# Fitting a minibinder to an anti-anti-sigma factor

How can a binder cover exposed nonpolar side chains while accommodating the charges and backbone groups around them? This site on an anti-anti-sigma factor from Actinomadura luteofluorescens poses that problem to an 82-residue minibinder. All structures and outcomes here are computed predictions, not measurements.

Target sequence: MIVVTAVLNVAAQRHGSWRVLVVSGDLDVATAPRLVDYLAGASWTDPPPRIALELSGLRFCGAAGLRAFVDGWERAASLGGDLVLVAPPRRVVEFLGIFRADHITIADAVTDLPQ

Starting binder: VRRPRRRLSREELFEAFERAEAAFEAFAILLAAGGSEEERRRALEELREEMRELAEVADGDYIEYFADDFAQFIRSLLRREQ

A model of the two together, with the target as the first chain:
């Protein structure tokens, strides 16, 4: 039996100069707009933005999720900042290569983020 | 002279995967909710059409990752009920 209930949680915190978004659950076409809203609402009032997406709790990431990462990175870069993926699942790393987005920096932990 | 095969743009890849994932989710909801045979059939044909469109323009690397993407998506849906 398939139970289709899309659940995404996003919690914002800071680590030094980084705004950290802790993303958990399922990131798909139904839930990606919520992450997009967090990226749009939070990261751009303090240029240059330094955004870290903490992904260790992410169970699924579809193409819509990856698009949100790419678009967020492009906007941060355009403002002189950066967007980094922290502890992404291996599947997300593979998708970055397929979608020609492997220029996005990956870190193992929030504590590894450069200051 | 045949048109050279070209790689999909990143935007085209996102759109193709998103349409296919959405079509699959719609089909999965109908299976779970007990949709009519005609509703299920129509959703499946839409999914097939999205997959066919991607296969017409994608190279083998994209098709293989597309199949893997669907397998992971199915596993994710099955895990959600637990």
């Amino acid at each position: 039996m398939i139970v289709v209930t899309a659940v995404l949680n996003v919690a914002a915190q800071r680590h030094g100069s980084w705004r950290v978004l802790v993303v958990s659950g399922d990131l798909d076409v139904a839930t990606a707009p919520r992450l997009v809203d967090y990226l749009a609402g939070a990261s751009w009032t303090d240029p240059p933005p330094r955004i870290a997406l903490e992904l260790s709790g992410l169970r699924f990431c579809g193409a819509a999720g990856l698009r949100a990462f790419v678009d967020g990175w492009e906007r941060a870069a355009s403002l002189g900042g950066d967007l980094v993926l922290v502890a992404p699942p291996r599947r997300v790393v593979e998708f970055l290569g397929i979608f020609r987005a492997d220029h996005i920096t990956i870190a193992d932990a929030v504590t590894d983020l450069p200051q | 002279v045949r048109r050279p095969r070209r790689r999909l743009s990143r935007e085209e890849l996102f759109e193709a995967f998103e349409r296919a994932e959405a079509a699959f989710e719609a089909f999965a909801i109908l299976l779970a909710a007990g949709g009519s045979e005609e509703e299920r059939r129509r959703a499946l044909e839409e999914l097939r059409e999205e997959m066919r469109e991607l296969a017409e323009v994608a190279d083998g690397d994209y098709i293989e990752y597309f199949a893997d993407d669907f397998a992971q998506f199915i596993r994710s849906l099955l895990r959600r009920e637990q």

Each variant alters the best design so far and is compared with it.

## Variant 1

Problem: What does changing the binder's glutamate 15 to aspartate, in helix 1, do?

Solution: Predicted binding is about the same, so glutamate stays. It only grazes target Arg67, whereas aspartate forms a salt bridge, to no evident benefit.

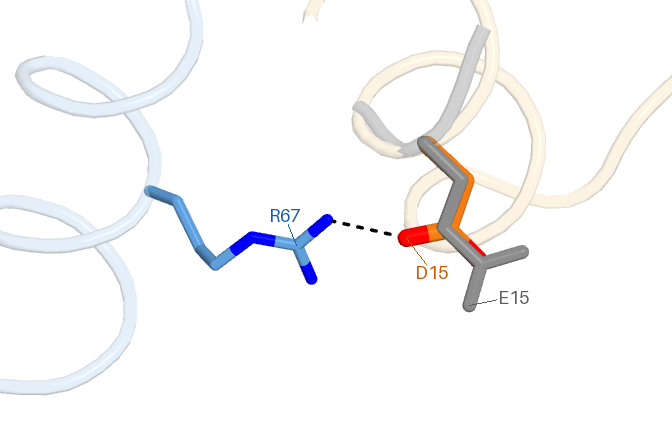
Glutamate 15 (gray, old) to aspartate (orange, new), beside target Arg67 (blue). The close-ups each come from a single predicted structure, whose polar contacts are dashed; the text goes by what most predictions agree on, which may be fewer bonds.

## Variant 2

Problem: How does aspartate 69 to histidine, in helix 3, fare?

Solution: It is a predicted gain and is kept. Aspartate pairs with target Arg91 and touches Phe95; histidine instead lies against target Phe60. A ring may suit this aromatic neighborhood better than a carboxylate, which is costly to remove from water.

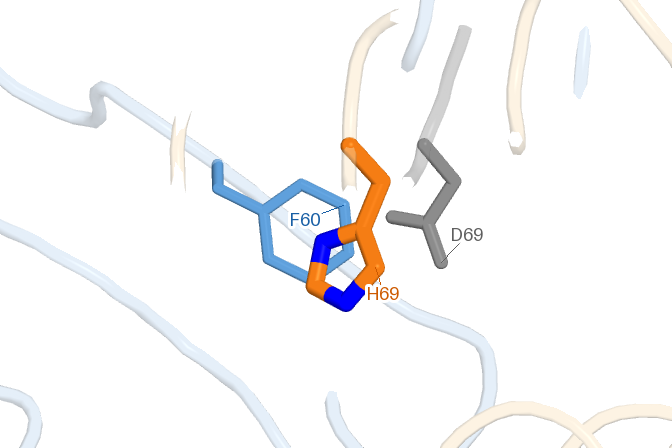
Aspartate 69 to histidine, beside target Phe60.

## Variant 3

Problem: What follows from arginine 10 to glutamate with phenylalanine 73 to asparagine?

Solution: The pair is expected to hurt and is dropped. Arg10 bridges to target Glu74, touches Phe99 and hydrogen-bonds to the Arg100 backbone; glutamate hardly makes contact. Binder Asn73 gains a hydrogen bond to target Thr5, and the pose shifts. Charge reversal is a plausible cause, but is not isolated.

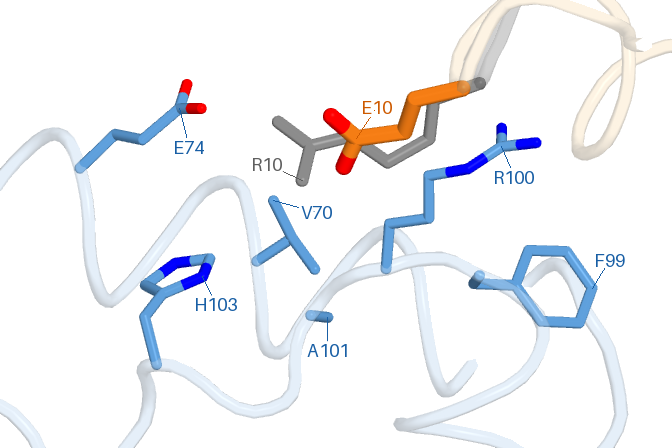
Arginine 10 to glutamate, near target Glu74, Phe99 and Arg100.

## Variant 4

Problem: What about glutamate 11 to valine, glutamate 18 to histidine, glutamate 21 to lysine and leucine 77 to isoleucine?

Solution: This is a large predicted loss and is discarded. The original glutamates pair with target Arg67 or hydrogen-bond to the Ala63 backbone, and the leucine touches target Val4. No reliable pose emerges, so the new contacts are unknown.

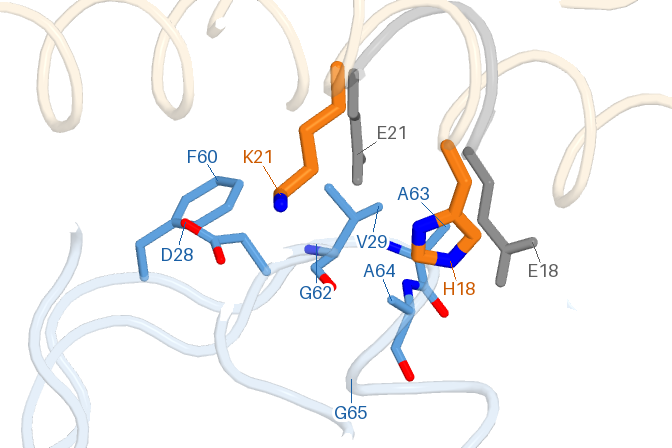
Glutamate 18 to histidine and glutamate 21 to lysine, overlaid on the earlier pose near target Gly62, Ala63 and Ala64.

## Variant 5

Problem: How do glutamate 18 to isoleucine and tyrosine 65 to phenylalanine fare?

Solution: Together they are computed to be favorable, and both carry forward. Ile18 gives up a salt bridge but rests against target Ala63, Ala64 and Arg67, while binder Glu15 pairs with that arginine. Phe65 reaches target Glu94, Phe95 and Ile98, where tyrosine meets only Phe95. Broader nonpolar packing probably helps.

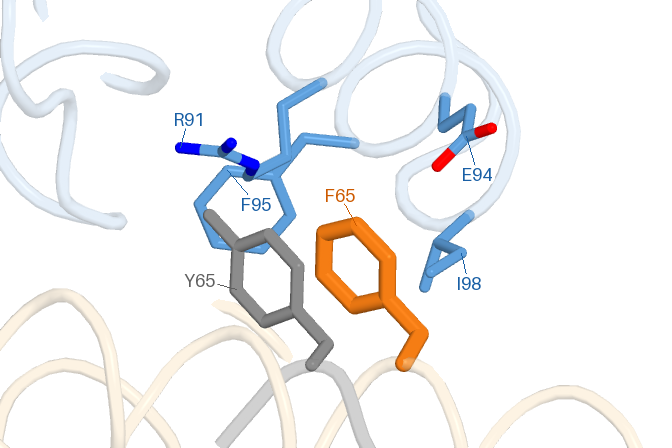
Tyrosine 65 to phenylalanine, near target Glu94, Phe95 and Ile98.

## Variant 6

Problem: What comes of glutamate 11 to tyrosine with glutamate 21 to valine?

Solution: The variant is far less likely to bind, by the model, and is dropped. Position 11 loses its salt bridge to target Arg67. Val21 touches target Ala63 and Phe95, but cannot make glutamate's hydrogen bond to the Ala63 backbone. Either loss could matter.

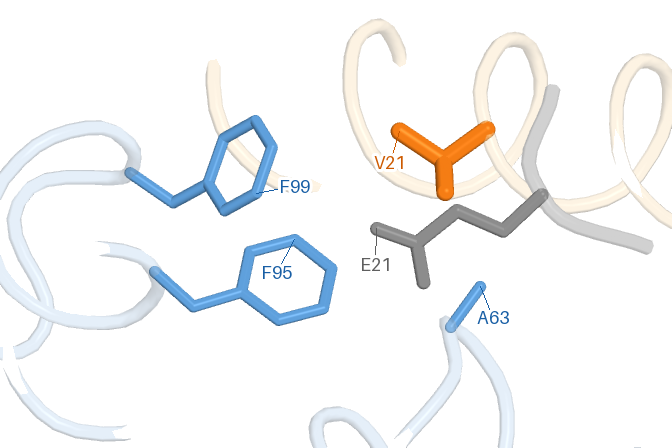
Glutamate 21 to valine, near target Ala63, Phe95 and Phe99.

## Variant 7

Problem: What do isoleucine 29 to lysine and arginine 79 to glutamate do?

Solution: They are computed to be neutral and are not kept. Ile29 only brushes target Ile2, and neither replacement holds a contact. Arg79 pairs with target Asp26 but sits near target Arg59, so attraction and repulsion may cancel.

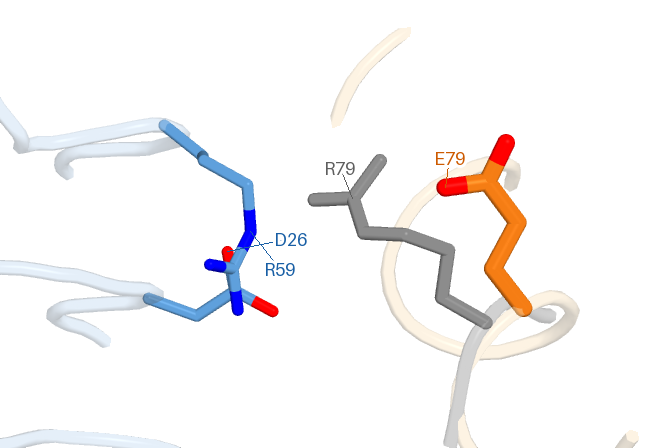
Arginine 79 to glutamate, near target Asp26 and Arg59.

## Variant 8

Problem: How does glutamate 21 to aspartate fare alone?

Solution: It is a predicted loss, so glutamate stays. Aspartate retains the hydrogen bond to the target's Ala63 backbone but loses Gly62, and binder Arg10 parts from target Glu74. The shorter side chain may keep its bond by displacing helix 1.

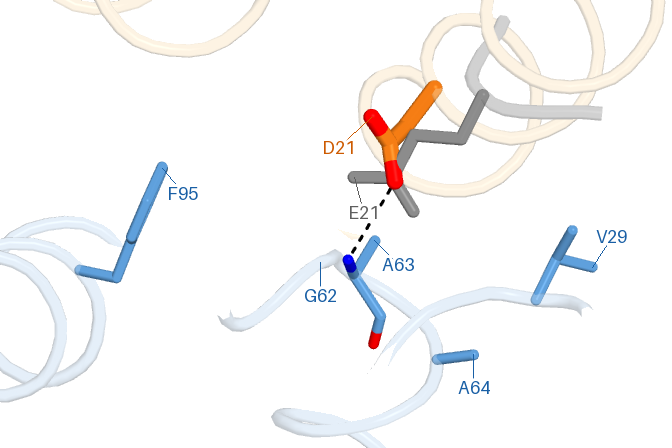
Glutamate 21 to aspartate, near target Gly62 and Ala63.

## Variant 9

Problem: What is the effect of arginine 79 to histidine?

Solution: Predicted binding is essentially unchanged, and arginine stays. Histidine lets go of both Asp26 and Arg59 on the target, again suggesting that these contacts add little overall.

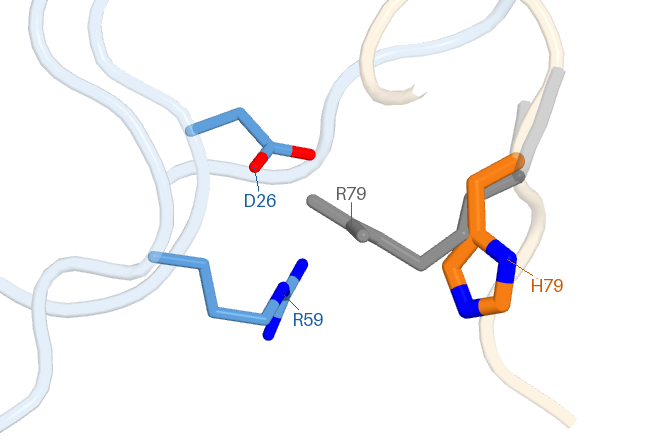
Arginine 79 to histidine, near target Asp26 and Arg59.

## Variant 10

Problem: What about glutamate 21 to tyrosine with glutamate 81 to valine?

Solution: The pair is computed to be strongly unfavorable and is discarded. Tyr21 still meets target Gly62 and Ala63, but the backbone hydrogen bond disappears and the binder shifts. Val81 adds a contact with target Ile2. The bulky ring may fit poorly, though it is not tested alone.

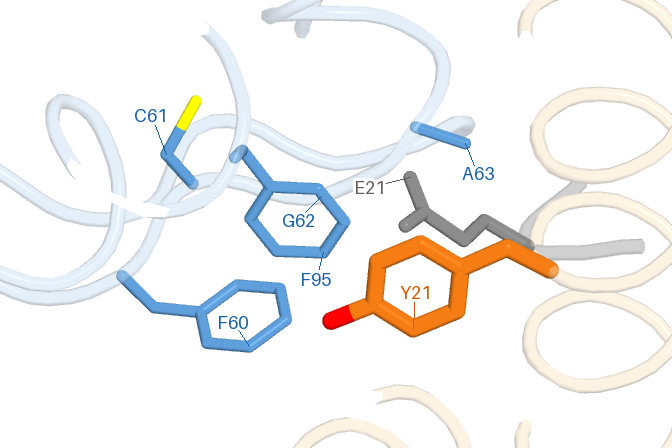
Glutamate 21 to tyrosine, near target Phe60, Gly62 and Ala63.

## Variant 11

Problem: What follows from phenylalanine 17 to tryptophan, phenylalanine 24 to glutamine, glutamine 72 to isoleucine and phenylalanine 73 to asparagine?

Solution: The set is expected to help, and all four carry forward. Trp17 keeps target Phe95 and Phe99 but leaves Ala63. Ile72 and Asn73 keep target Phe60, leaving Arg91 and Asp28 respectively. Position 24 has no lasting contact either way. These contacts do not explain the gain, and no single change can be credited.

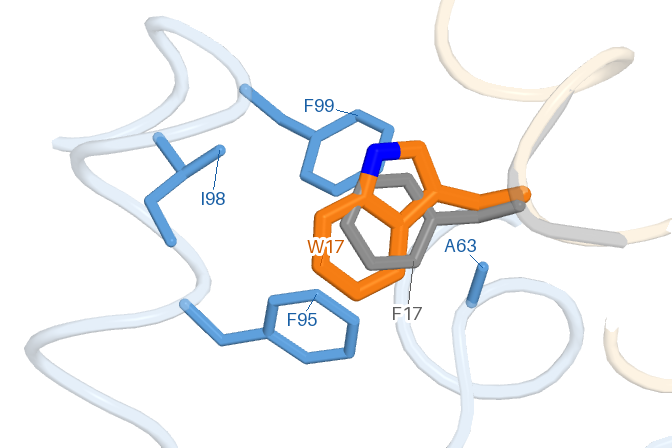
Phenylalanine 17 to tryptophan, near target Ala63, Phe95 and Phe99.

## Variant 12

Problem: How do histidine 69 to lysine and asparagine 73 to valine fare?

Solution: They bring a large predicted loss and are dropped. His69 now touches target Phe60, Gly62 and Phe95; lysine misses Gly62. Binder positions 72 and 73 both lose target Phe60, and Ser76 loses its hydrogen bond to target Asp26. Helix 3 seems to sit less snugly.

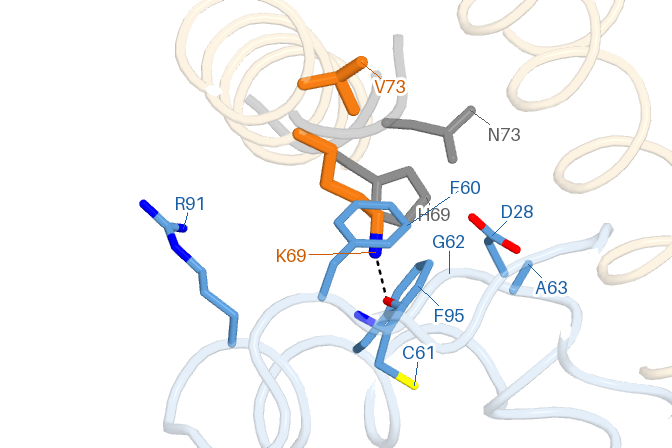
Histidine 69 to lysine and asparagine 73 to valine, near target Phe60, Gly62 and Phe95.

## Variant 13

Problem: What does serine 76 to leucine, in helix 3, do?

Solution: It is expected to hurt badly, so serine stays. Serine hydrogen-bonds to target Asp26; leucine finds no stable partner. The pose shifts, and binder Ile18 loses target Ala63, Ala64 and Arg67. A large nonpolar group probably cannot replace a small hydroxyl beside a carboxylate.

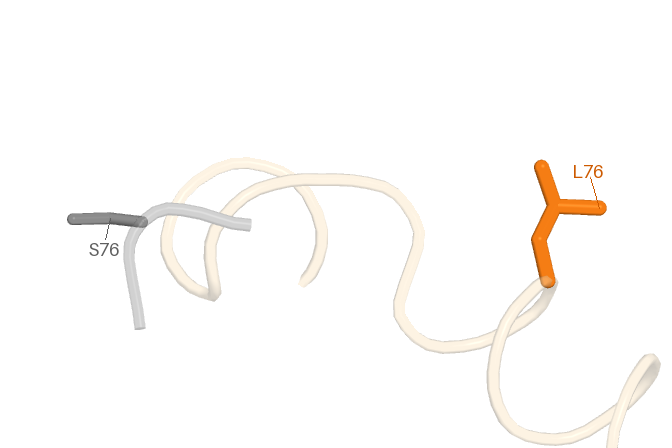
Serine 76 to leucine, with no target residue close enough to draw.

## Variant 14

Problem: What if serine 76 to leucine comes with arginine 79 to glutamate?

Solution: The predicted loss is large, and neither is kept. Leu76 reaches target Phe60 but cannot hydrogen-bond to Asp26. Position 79, by now out of contact, only skims target Val4 as glutamate. Binder Ile18 again loses packing.

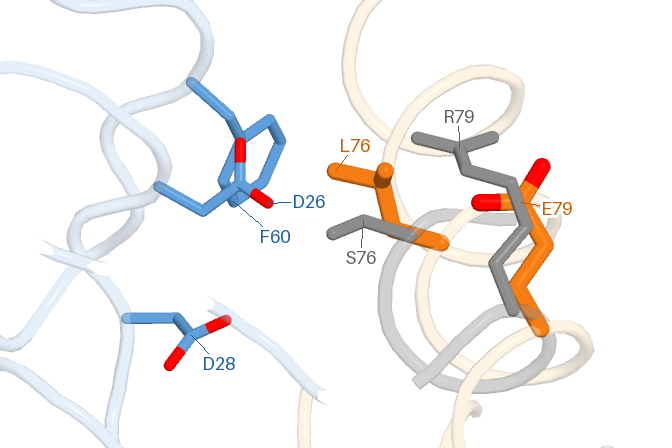
Serine 76 to leucine and arginine 79 to glutamate, near target Asp26, Asp28 and Phe60.

## Variant 15

Problem: What comes of arginine 7 to tyrosine, arginine 10 to histidine, phenylalanine 14 to alanine and arginine 80 to tyrosine?

Solution: The variant is far less likely to bind, by the model, and is discarded. Phe14 spans target Ala63, Leu66, Arg67, Val70 and Phe99, too much surface for alanine to cover. The three arginines engage target residues including Arg100, Glu74 and Asp28. With four changes and no dependable pose, the cause remains open.

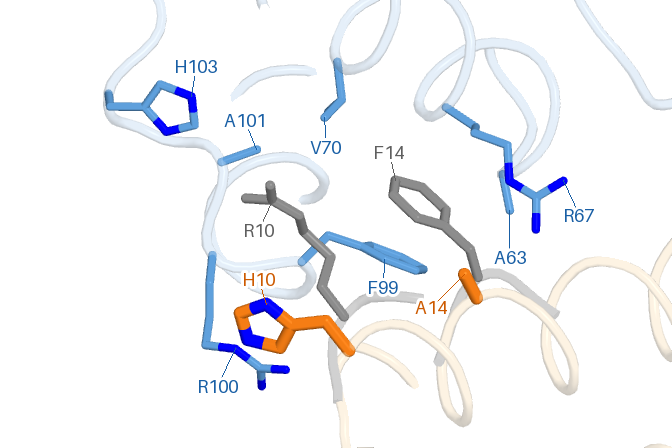
Phenylalanine 14 to alanine and arginine 10 to histidine, overlaid on the earlier pose near target Arg67, Val70 and Phe99.

## Variant 16

Problem: How does glutamate 15 to aspartate fare with serine 76 to leucine?

Solution: The pair is computed to be very unfavorable and is dropped. Asp15 turns a glancing contact with target Arg67 into a salt bridge, while Leu76 trades target Asp26 for Phe60. Binder Leu8 and Arg10 lose hydrogen bonds to target Arg100, suggesting a disturbance across the interface.

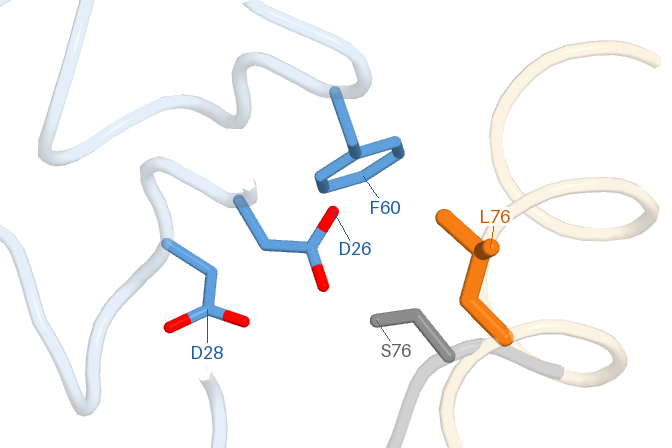
Serine 76 to leucine, near target Asp26, Asp28 and Phe60.

## Variant 17

Problem: What about serine 76 to leucine with leucine 78 to valine?

Solution: This is a large predicted loss and is not kept. Position 78 holds no contact before or after, and Leu76 forfeits the bond to target Asp26. All four leucine 76 variants lack that bond, making it a likely common cause.

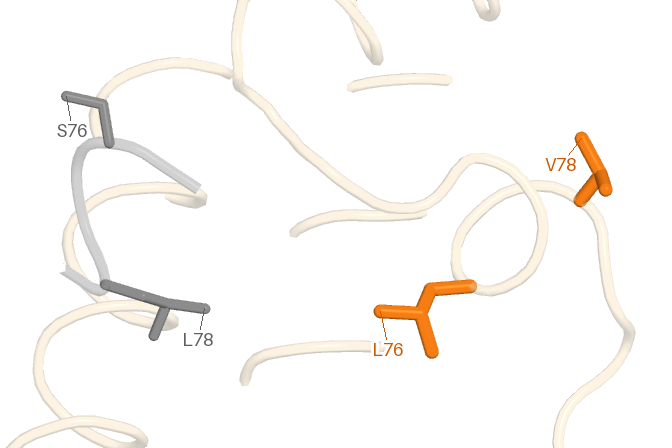
Serine 76 to leucine and leucine 78 to valine, with no target residue close enough to draw.

## What this target wants

The best design is variant 11, which includes the changes from variants 2 and 5. By the model, it is far more likely to bind than the starting binder.

Final binder: VRRPRRRLSREELFEAWIRAEAAQEAFAILLAAGGSEEERRRALEELREEMRELAEVADGDYIEFFADHFAINIRSLLRREQ

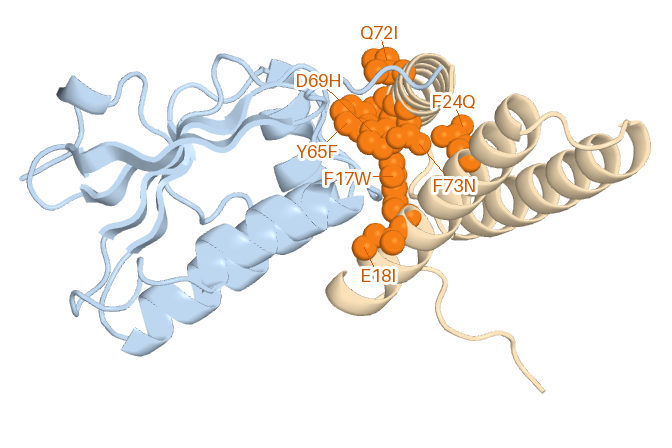
The final complex, with the target pale blue, the binder pale orange and changed side chains as orange spheres.

The predictions favor aromatic and nonpolar side chains across the middle of the site. Binder Phe14, Trp17, Ile18 and Phe65 cover the target helices around Ala63, Phe95 and Phe99, while His69, Ile72 and the polar Asn73 meet target Phe60. Of these, only His69 is tested alone.

They also favor precisely sized polar partners: binder Glu21 for the target's Ala63 backbone, Ser76 for target Asp26 and, less certainly, Arg10 for target Glu74. The changes tried at binder positions 15, 29 and 79 appear to matter little. The predictions argue against leucine at 76, shortening or otherwise replacing Glu21, and combinations that remove Arg10, Phe14 or His69.